# A nanobody against the replication protein A 14 kDa subunit

The site on the 14 kDa subunit of Daphnia replication protein A poses a problem of mixed chemistry. Aliphatic and aromatic side chains from a helix, a loop and nearby strands lie among acidic groups and an arginine, and a binder must accommodate them all within one interface.

The target sequence is: MQYPVKSSIRVIGTMLLAREYDNKDVCIMGYPQEVASNGRQFLLKTTDQKNIQVVLSQPIGEHLDGMVQVRGKFDGQRIQAESYNLLLPELTGDFDDNTYNEAVKFLSK

The starting nanobody, of 113 residues, is: DVQLVESGGGLVQPGGSLRLSCAASESIAGMKSLAWYRQGPGEQRELVAVILTGDLPLYADSVKGRFTISRDNAKNMVYLLMSNLRPEDTAVYYCNRFNATPWGQGTQVTVSS

Here is the predicted structure of the unmutated complex.
């Protein structure tokens, strides 16, 4: 099934910290950490090892173990997430964070 | 070392479709990244699409939603399905591992009415 995908800009942590994507819809990958007790926030350790806070509109209904892809608006400090996708460890076991980071940077030029 | 031979280019009208193919001389199953680049007249070569570990595709903004990269490890092939082609997509298209040399001869795509 194919359905409409909201336009978002694929980024890595360094790109957000450079403040070039404030108030933009972004897509970013990383590893969830420090999930808040209410399930409405977590810290994302990005593929390039930056810490970006993610805020959710609905509490997390599942255990976040492994890599996720988050889509949402970056407000300059945190990502106001519209959605996330949990990528199972067997699908990400060979994932090369460094190559991913270089490809994202190259494509943003 | 690895030779990648591009094919499938041609002349097509705006709005048309083409599928480019890239045949590898060695197994691509262990290659973590495979990419399509293009170079228009008088321009620098630019990355169009890359397929990474786990068959994760990434695209330049100019082609998102119109181009699809894929790989077939069993056939040692990389593909670029191009849809809704525009005159600005006119270029020589090259296949390579991401950030690798040398380059093949490429395959010409011309989008013109």
């Amino acid at each position: 099934m194919q359905y409409p995908v909201k336009s978002s800009i694929r980024v890595i942590g360094t790109m957000l910290l450079a403040r070039e994507y404030d108030n933009k819809d972004v897509c970013i990958m990383g590893y969830p950490q420090e999930v808040a007790s209410n399930g409405r926030q977590f810290l994302l350790k990005t593929t390039d090892q930056k810490n970006i806070q993610v805020v959710l509109s609905q509490p997390i209904g599942e255990h976040l173990d492994g890599m996720v892809q988050v889509r949402g608006k970056f407000d300059g400090q945190r990502i106001q997430a519209e959605s996330y996708n949990l990528l199972l460890p067997e699908l990400t076991g060979d994932f090369d964070d460094n190559t991913y980071n270089e490809a994202v940077k190259f494509l943003s030029k | 070392d690895v030779q990648l031979v591009e094919s499938g280019g041609g002349l097509v009208q705006p709005g048309g479709s083409l599928r480019l193919s890239c045949a590898a001389s060695e197994s691509i199953a262990g290659m973590k990244s495979l990419a399509w680049y293009r170079q228009g007249p008088g321009e620098q070569r630019e990355l169009v699409a890359v397929i990474l570990t786990g068959d994760l595709p990434l695209y330049a903004d100019s082609v998102k939603g119109r181009f699809t990269i894929s790989r077939d490890n069993a056939k040692n092939m990389v593909y670029l399905l191009m849809s809704n082609l525009r005159p600005e997509d006119t270029a020589v298209y090259y296949c390579n591992r991401f950030n690798a040399t040398p380059w093949g001869q490429g395959t010409q795509v011309t989008v013109s009415s």

Residues are numbered sequentially along each chain, not by an antibody scheme. All structures and outcomes here come from a model and are plausible predictions that no experiment has checked.

At the start, the binder's CDR2 meets the target through Leu52, Thr53, Leu56 and Leu58. Phe98 in CDR3 and Leu47 in the framework rest against the target's helix. Each candidate carries mutations in the nanobody and is compared with the reference, the best design up to that point.

## CDR2 and the face of the helix

The first candidate, with isoleucine in place of Thr53 and arginine in place of Tyr59, is a poorer predicted binder. Thr53 lies against the target's Asp94 and Phe95, whereas isoleucine only grazes Leu91 and Phe95. Either residue at binder position 59 just reaches target Leu107. The lost packing may explain the decline, although the two mutations are not separated.

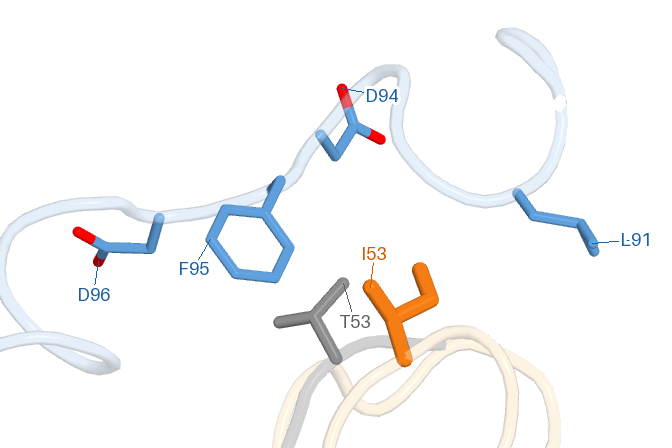
Isoleucine in place of Thr53 near target Leu91, Asp94, Phe95 and Asp96, with the old side chain gray, the new one orange and target residues blue. Only one of the repeated predictions is pictured each time, with dashes for its possible hydrogen bonds; a bond that most other predictions lack is treated as absent in the text.

With glutamate in place of Leu58 and tyrosine in place of Phe98, predicted affinity falls steeply. The model finds no reliable pose. In the reference, Leu58 covers the target's Arg10, Tyr100 and Leu107, and Phe98 covers its Glu102, Ala103 and Phe106. Both mutations bring polar groups to largely nonpolar contacts, and either could be responsible.

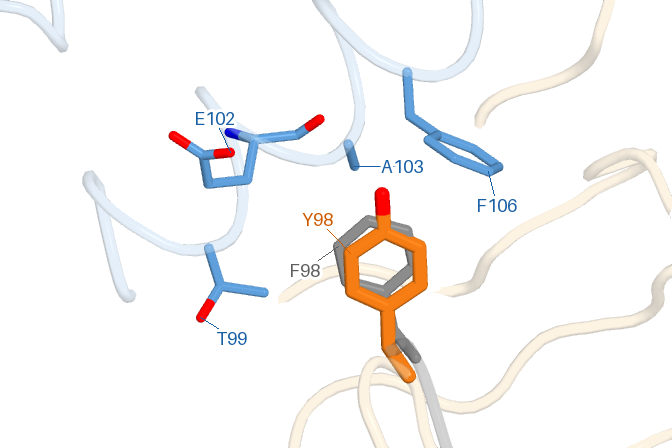
Tyrosine in place of Phe98, laid onto the reference pose beside target Thr99, Glu102, Ala103 and Phe106.

Asparagine in place of Ser33, together with phenylalanine in place of Leu52, is predicted to be helpful. Leu52 packs only on target Tyr100, but the ring spans Phe95, Thr99, Tyr100 and Ala103, plausibly filling space between two aromatic neighbors. Asn33, like serine, just brushes target Thr99. Leu58 adds target Val104, while Thr53 loosens from target Asp94. This candidate becomes the reference.

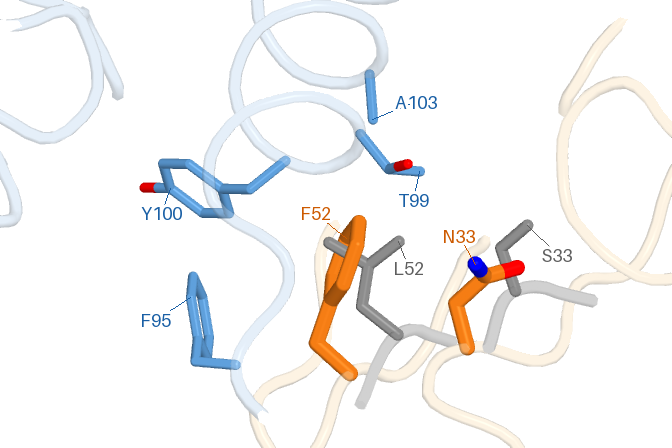
Phenylalanine in place of Leu52 and asparagine in place of Ser33, with target Phe95, Thr99, Tyr100 and Ala103.

A candidate with asparagine in place of Phe52, valine in place of Thr53 and leucine in place of Phe98 is expected to be a much weaker binder. It has no dependable placement. Thr53 makes only light contact in the reference, so the likelier cause is the removal of two rings from the target's helix around Thr99 and Ala103.

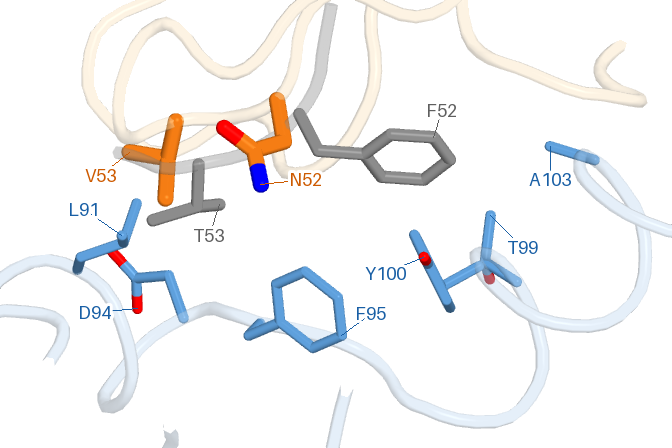
Asparagine in place of Phe52 and valine in place of Thr53, with target Leu91, Asp94, Phe95, Thr99, Tyr100 and Ala103.

Combining arginine in place of Lys32, methionine in place of Gly54 and tryptophan in place of Leu58 is predicted to be very harmful. No convincing complex forms in the model. In the reference, Lys32 lies along target Asp94 and Asp96, Gly54 skims Leu91, and Leu58 sits among Arg10, Tyr100, Val104 and Leu107. All three replacements are larger, which suggests crowding.

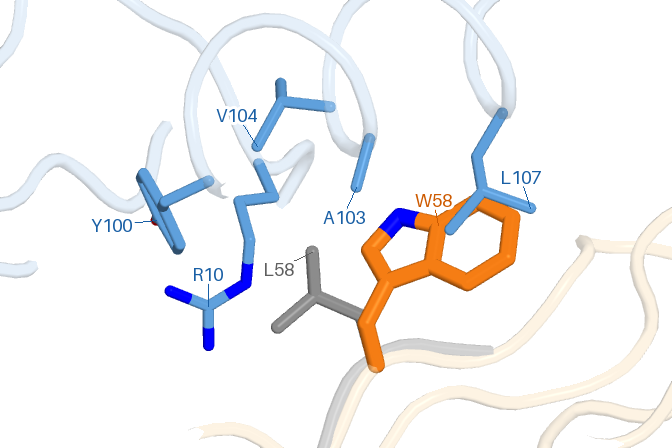
Tryptophan in place of Leu58, laid onto the reference pose among target Arg10, Tyr100, Ala103, Val104 and Leu107.

## Where CDR2 meets the strands

Lysine in place of Leu56, on its own, makes a far poorer predicted binder. Leucine packs against the target's Met29, Phe95 and Tyr100, and with lysine the pose becomes uncertain. Burying a charge in this nonpolar patch, close to target Arg10, probably costs more than it returns.

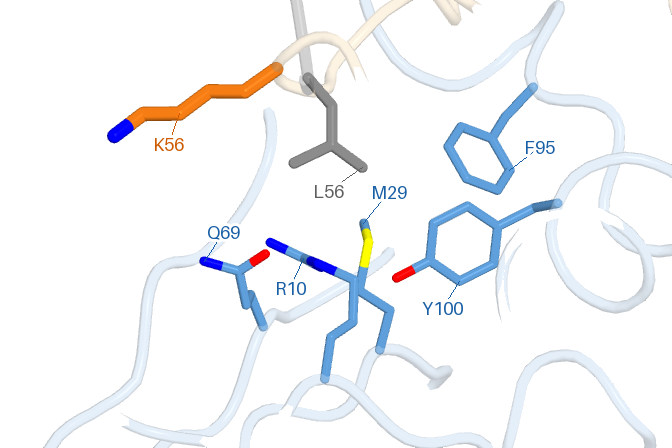
Lysine in place of Leu56, with target Arg10, Met29, Gln69, Phe95 and Tyr100.

Predicted affinity falls sharply with phenylalanine in place of Val50, serine in place of Leu56 and leucine in place of Tyr59. The model cannot settle on a pose. Val50 and Tyr59 ordinarily just touch target Ala103 and Leu107, respectively. Serine would leave the patch around target Met29 poorly covered, though the added bulk at binder position 50 may also matter.

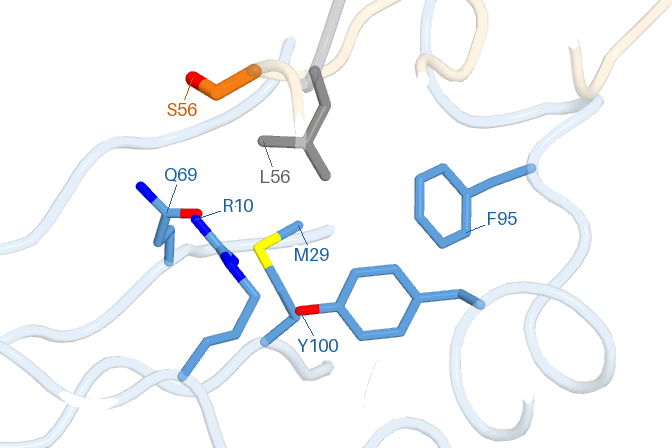
Serine in place of Leu56, laid onto the reference pose near target Arg10, Met29, Gln69, Phe95 and Tyr100.

With isoleucine in place of Leu56 as its only mutation, the next candidate is expected to be a stronger binder. The side chain keeps target Met29 and trades Phe95 and Tyr100 for Leu87. Since the two isomers have the same size, the gain probably comes from shape, with the earlier branch fitting the strands better. Ile56 is carried into the new reference.

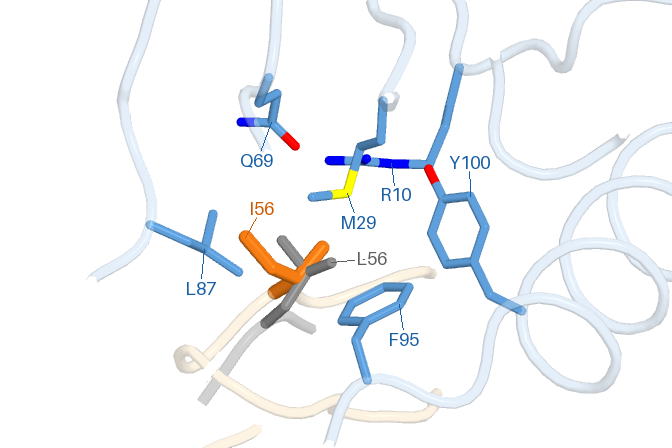
Isoleucine in place of Leu56, with target Arg10, Met29, Gln69, Leu87, Phe95 and Tyr100.

Histidine in place of Lys32, arginine in place of Leu58 and phenylalanine in place of Tyr59 together give a much poorer predicted binder. Its position on the target is unresolved. Arginine would bring a positive charge to the hollow that Leu58 fills beside target Arg10, and histidine would weaken the charge beside target Asp94 and Asp96. Neither can be singled out.

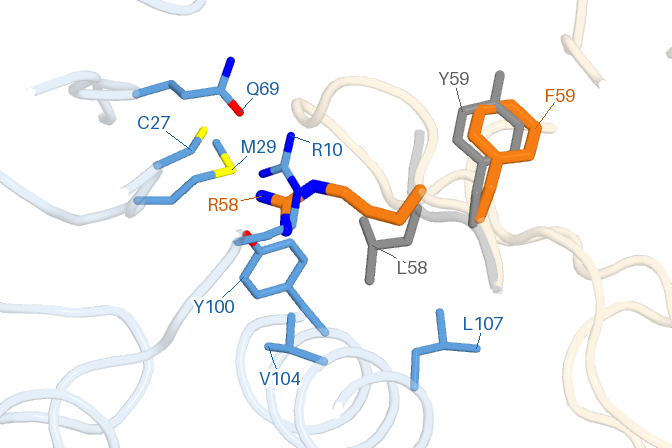
Arginine in place of Leu58 and phenylalanine in place of Tyr59, laid onto the reference pose near target Arg10, Met29, Tyr100, Val104 and Leu107.

Arginine in place of Lys32, paired with valine in place of Ile56, is predicted to be harmless, with affinity about unchanged. Arginine keeps lysine's contacts with target Asp94 and Asp96 and adds a salt bridge to Asp96. The shorter valine holds target Met29 but loses Leu87. These effects may cancel, or both may be small, and the reference stays as it is.

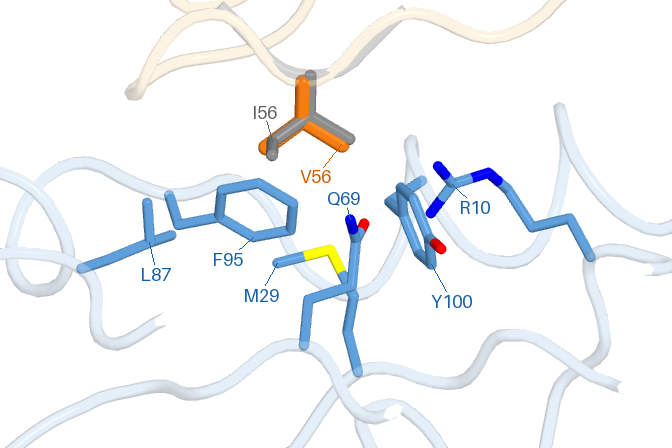
Valine in place of Ile56, with target Arg10, Met29, Gln69, Leu87, Phe95 and Tyr100.

## The helix and its neighboring loop

Leucine in place of Asn33 with tyrosine in place of Phe98 is expected to make a far weaker binder. Leu33 presses more closely on target Thr99, but Tyr98 keeps only Thr99 and gives up phenylalanine's contacts with Glu102 and Ala103. Lys32 also parts from target Asp96. The hydroxyl may keep the ring from seating, although leucine could share the blame.

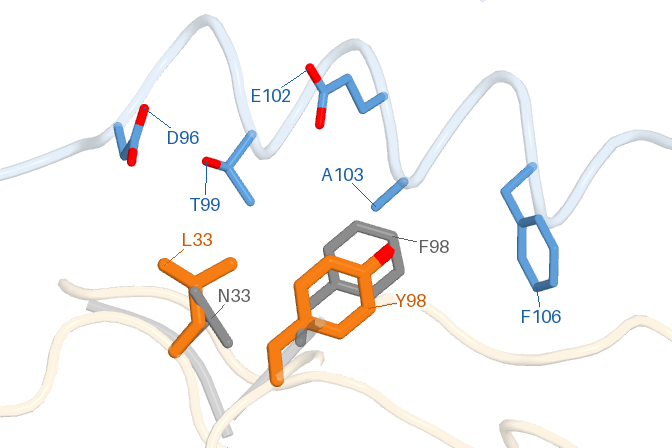
Tyrosine in place of Phe98 and leucine in place of Asn33, with target Asp96, Thr99, Glu102, Ala103 and Phe106.

Aspartate in place of Leu58, a single mutation, is predicted to be severely harmful. Leucine's contacts with target Arg10, Tyr100, Ala103, Val104 and Leu107 give way to an unreliable pose. The nearby arginine apparently cannot compensate for stripping water from a carboxylate in such nonpolar surroundings.

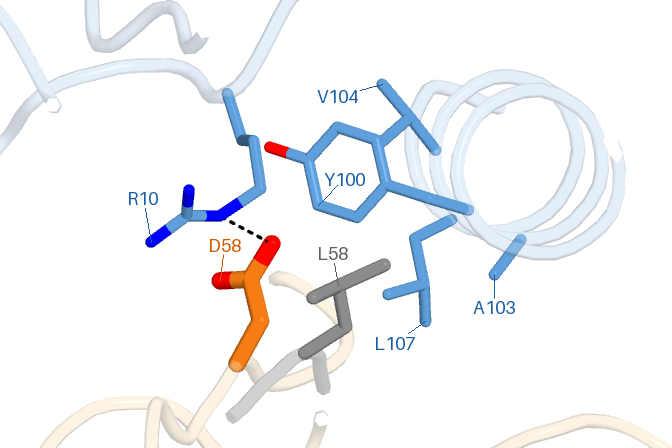
Aspartate in place of Leu58, with target Arg10, Tyr100, Ala103, Val104 and Leu107.

When leucine stands in place of both Ile56 and Phe98, predicted affinity falls. Leu56 leaves target Leu87 and returns to Phe95 and Tyr100, undoing the earlier gain. Leu98 retains target Thr99 but misses Glu102 and Ala103. The reversal at position 56 could account for the decline, so the cost of Leu98 is unclear.

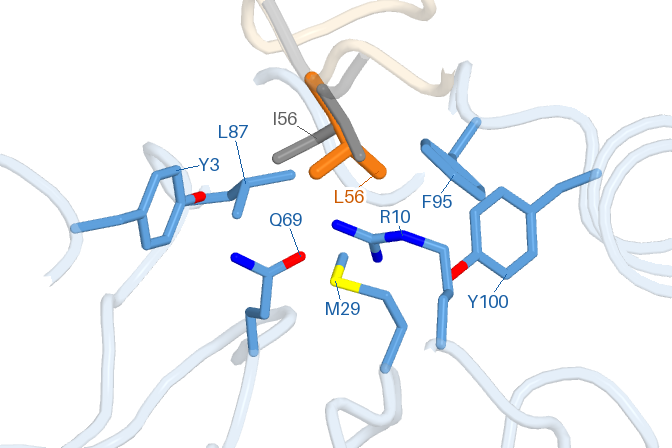
Leucine in place of Ile56, with target Arg10, Met29, Gln69, Leu87, Phe95 and Tyr100.

Isoleucine in place of Met31, alanine in place of Pro57 and glutamine in place of Asn99 yield a better predicted binder. Position 31 has no steady target contact before or after, position 57 still grazes target Arg10, and Gln99 newly brushes target Phe106. The larger changes lie elsewhere: Gly54 forms a backbone-to-backbone hydrogen bond with target Leu91, Ile56 gains target Phe95 as Thr53 releases it, and Phe98 gains target Phe106. The loops may be settling differently, but no one mutation can be credited. All three enter the reference.

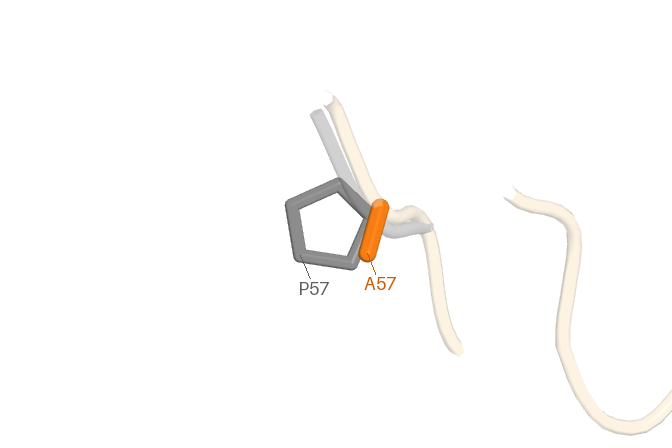
Alanine in place of Pro57, with no target residue close enough to be drawn.

A candidate carrying aspartate in place of Gly54, alanine in place of Leu58 and tryptophan in place of Phe98 is a far poorer predicted binder. Asp54 loses the hydrogen bond to target Leu91, Ala58 only skims Arg10 and Leu107, and Trp98 misses Phe106. The pose shifts, and Lys32, Phe52 and Ile56 also shed contacts, suggesting that the interface loosens as a whole.

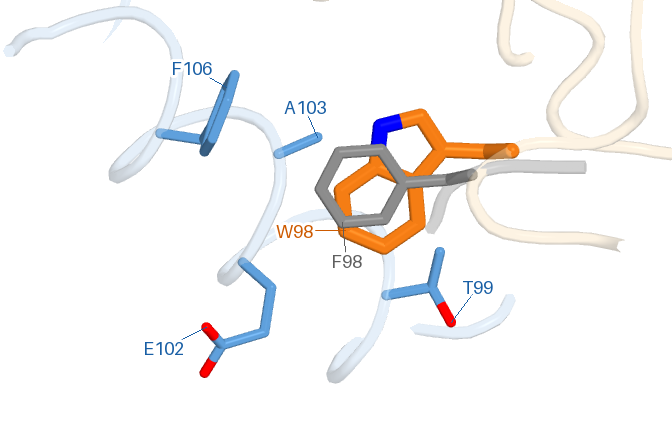
Tryptophan in place of Phe98, with target Thr99, Glu102, Ala103 and Phe106.

With valine in place of both Phe52 and Tyr59, predicted affinity drops a long way. Val52 keeps target Phe95 and Tyr100 but cannot reach Thr99 or Ala103, while position 59 remains peripheral. The Gly54 hydrogen bond and Leu58's contact with target Val104 disappear. Lys32 gains a hydrogen bond to the backbone of target Asp94, and Asn33 and Thr53 gain packing, but these seem not to make up for the ring.

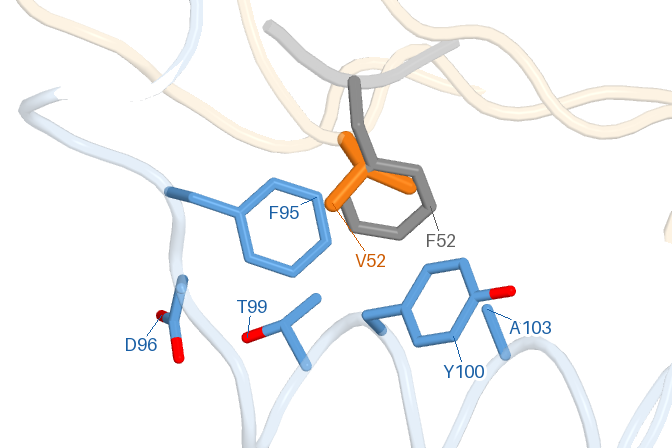
Valine in place of Phe52, with target Phe95, Asp96, Thr99, Tyr100 and Ala103.

Serine in place of Asn33, alone, is predicted to be harmful. Both residues make only glancing contact with target Thr99, so direct packing does not explain the result. Gly54 loses its hydrogen bond to target Leu91 and Phe98 loses target Glu102, which suggests that asparagine helps position the surrounding loops.

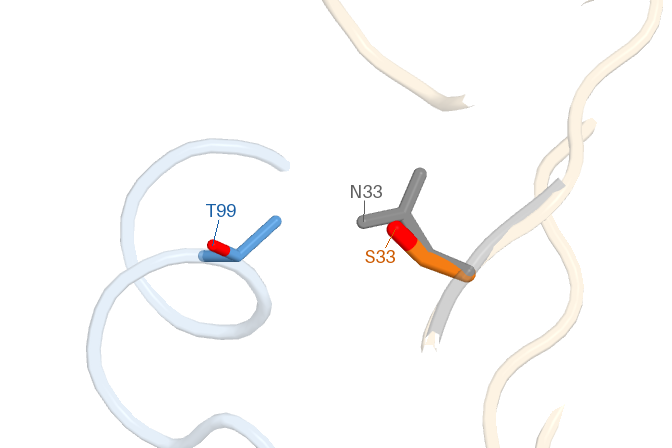
Serine in place of Asn33, beside target Thr99.

Leucine in place of Asn33, isoleucine in place of Phe52 and leucine in place of Phe98 are expected to give a much weaker binder. Leu33 gains packing on target Thr99, but Ile52 keeps only Phe95 and Tyr100, and Leu98 scarcely reaches Thr99 and Ala103. Leu58 also loses target Val104. Aliphatic side chains appear unable to cover the helix as the two rings do.

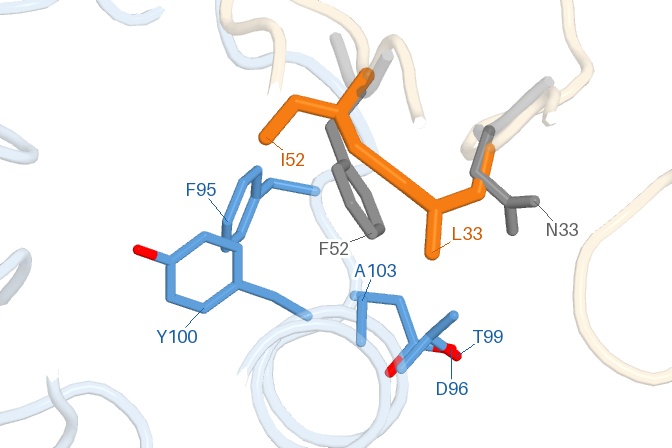
Isoleucine in place of Phe52 and leucine in place of Asn33, with target Phe95, Asp96, Thr99, Tyr100 and Ala103.

With leucine in place of Gly54, isoleucine in place of Leu58 and tyrosine in place of Phe98, the candidate is a poorer predicted binder. Leu54 exchanges the backbone hydrogen bond for packing on target Leu87, Leu91, Thr92 and Phe95, while Ile56 loses Leu87. Ile58 preserves leucine's contacts, but Tyr98 loses target Glu102 and Phe106. Lys32 and Asn33 gain hydrogen bonds to target Asp94 and Asp96, respectively, so added contacts do not guarantee a predicted gain.

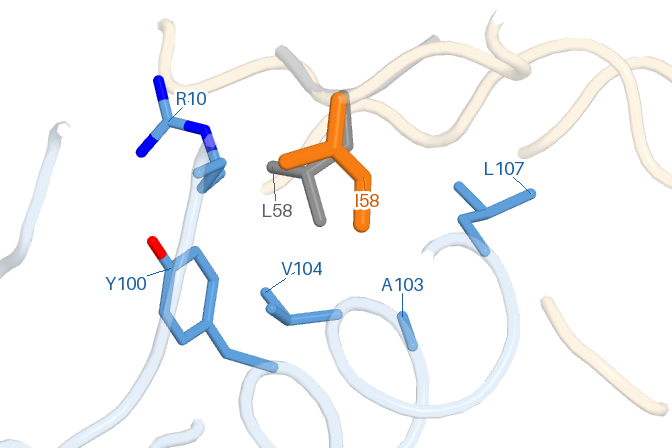
Isoleucine in place of Leu58, with target Arg10, Tyr100, Ala103, Val104 and Leu107.

## The assembled interface

The best design carries Ile31, Asn33, Phe52, Ile56, Ala57 and Gln99. It is expected to be a far stronger binder than the starting nanobody, and its interface is modelled with confidence.

Its sequence is: DVQLVESGGGLVQPGGSLRLSCAASESIAGIKNLAWYRQGPGEQRELVAVIFTGDIALYADSVKGRFTISRDNAKNMVYLLMSNLRPEDTAVYYCNRFQATPWGQGTQVTVSS

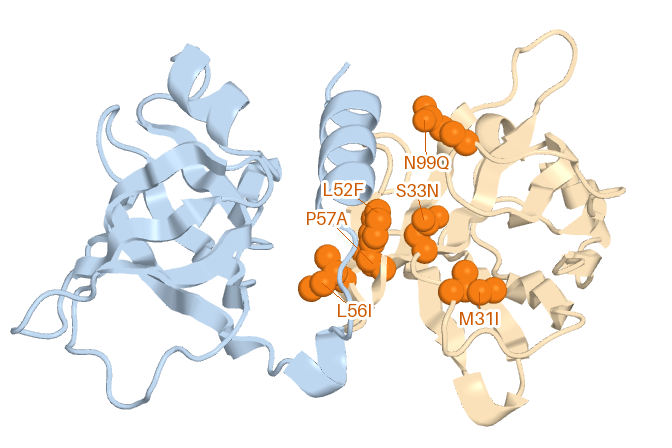
The whole complex, with the target pale blue, the binder pale orange and the side chains that differ from the start as orange spheres.

The predictions favor well-fitted nonpolar side chains along the target's helix. Phenylalanine at binder position 52 spans target Phe95, Thr99, Tyr100 and Ala103, and phenylalanine at 98 covers target Thr99, Glu102, Ala103 and Phe106. Leucine at 58 fills the hollow between target Arg10 and the helix, while the binder's Leu47, never varied, covers target Phe106 and Leu107. At binder position 56, isoleucine is preferred to leucine against target Met29, Leu87 and Phe95.

At the edge, the model favors asparagine over serine at binder position 33 and accepts lysine or arginine at 32, beside target Asp94 and Asp96. In the best design, Thr53 and Gly54 hydrogen-bond to the backbone of target Thr92 and Leu91, respectively.

The clearest predicted liabilities are charges in the nonpolar patches, shown by lysine at 56 and aspartate at 58. Replacing Phe52, Gly54 or Phe98 also accompanies lower predicted affinity every time, though always alongside other mutations, so the predictions favor keeping both rings and the glycine.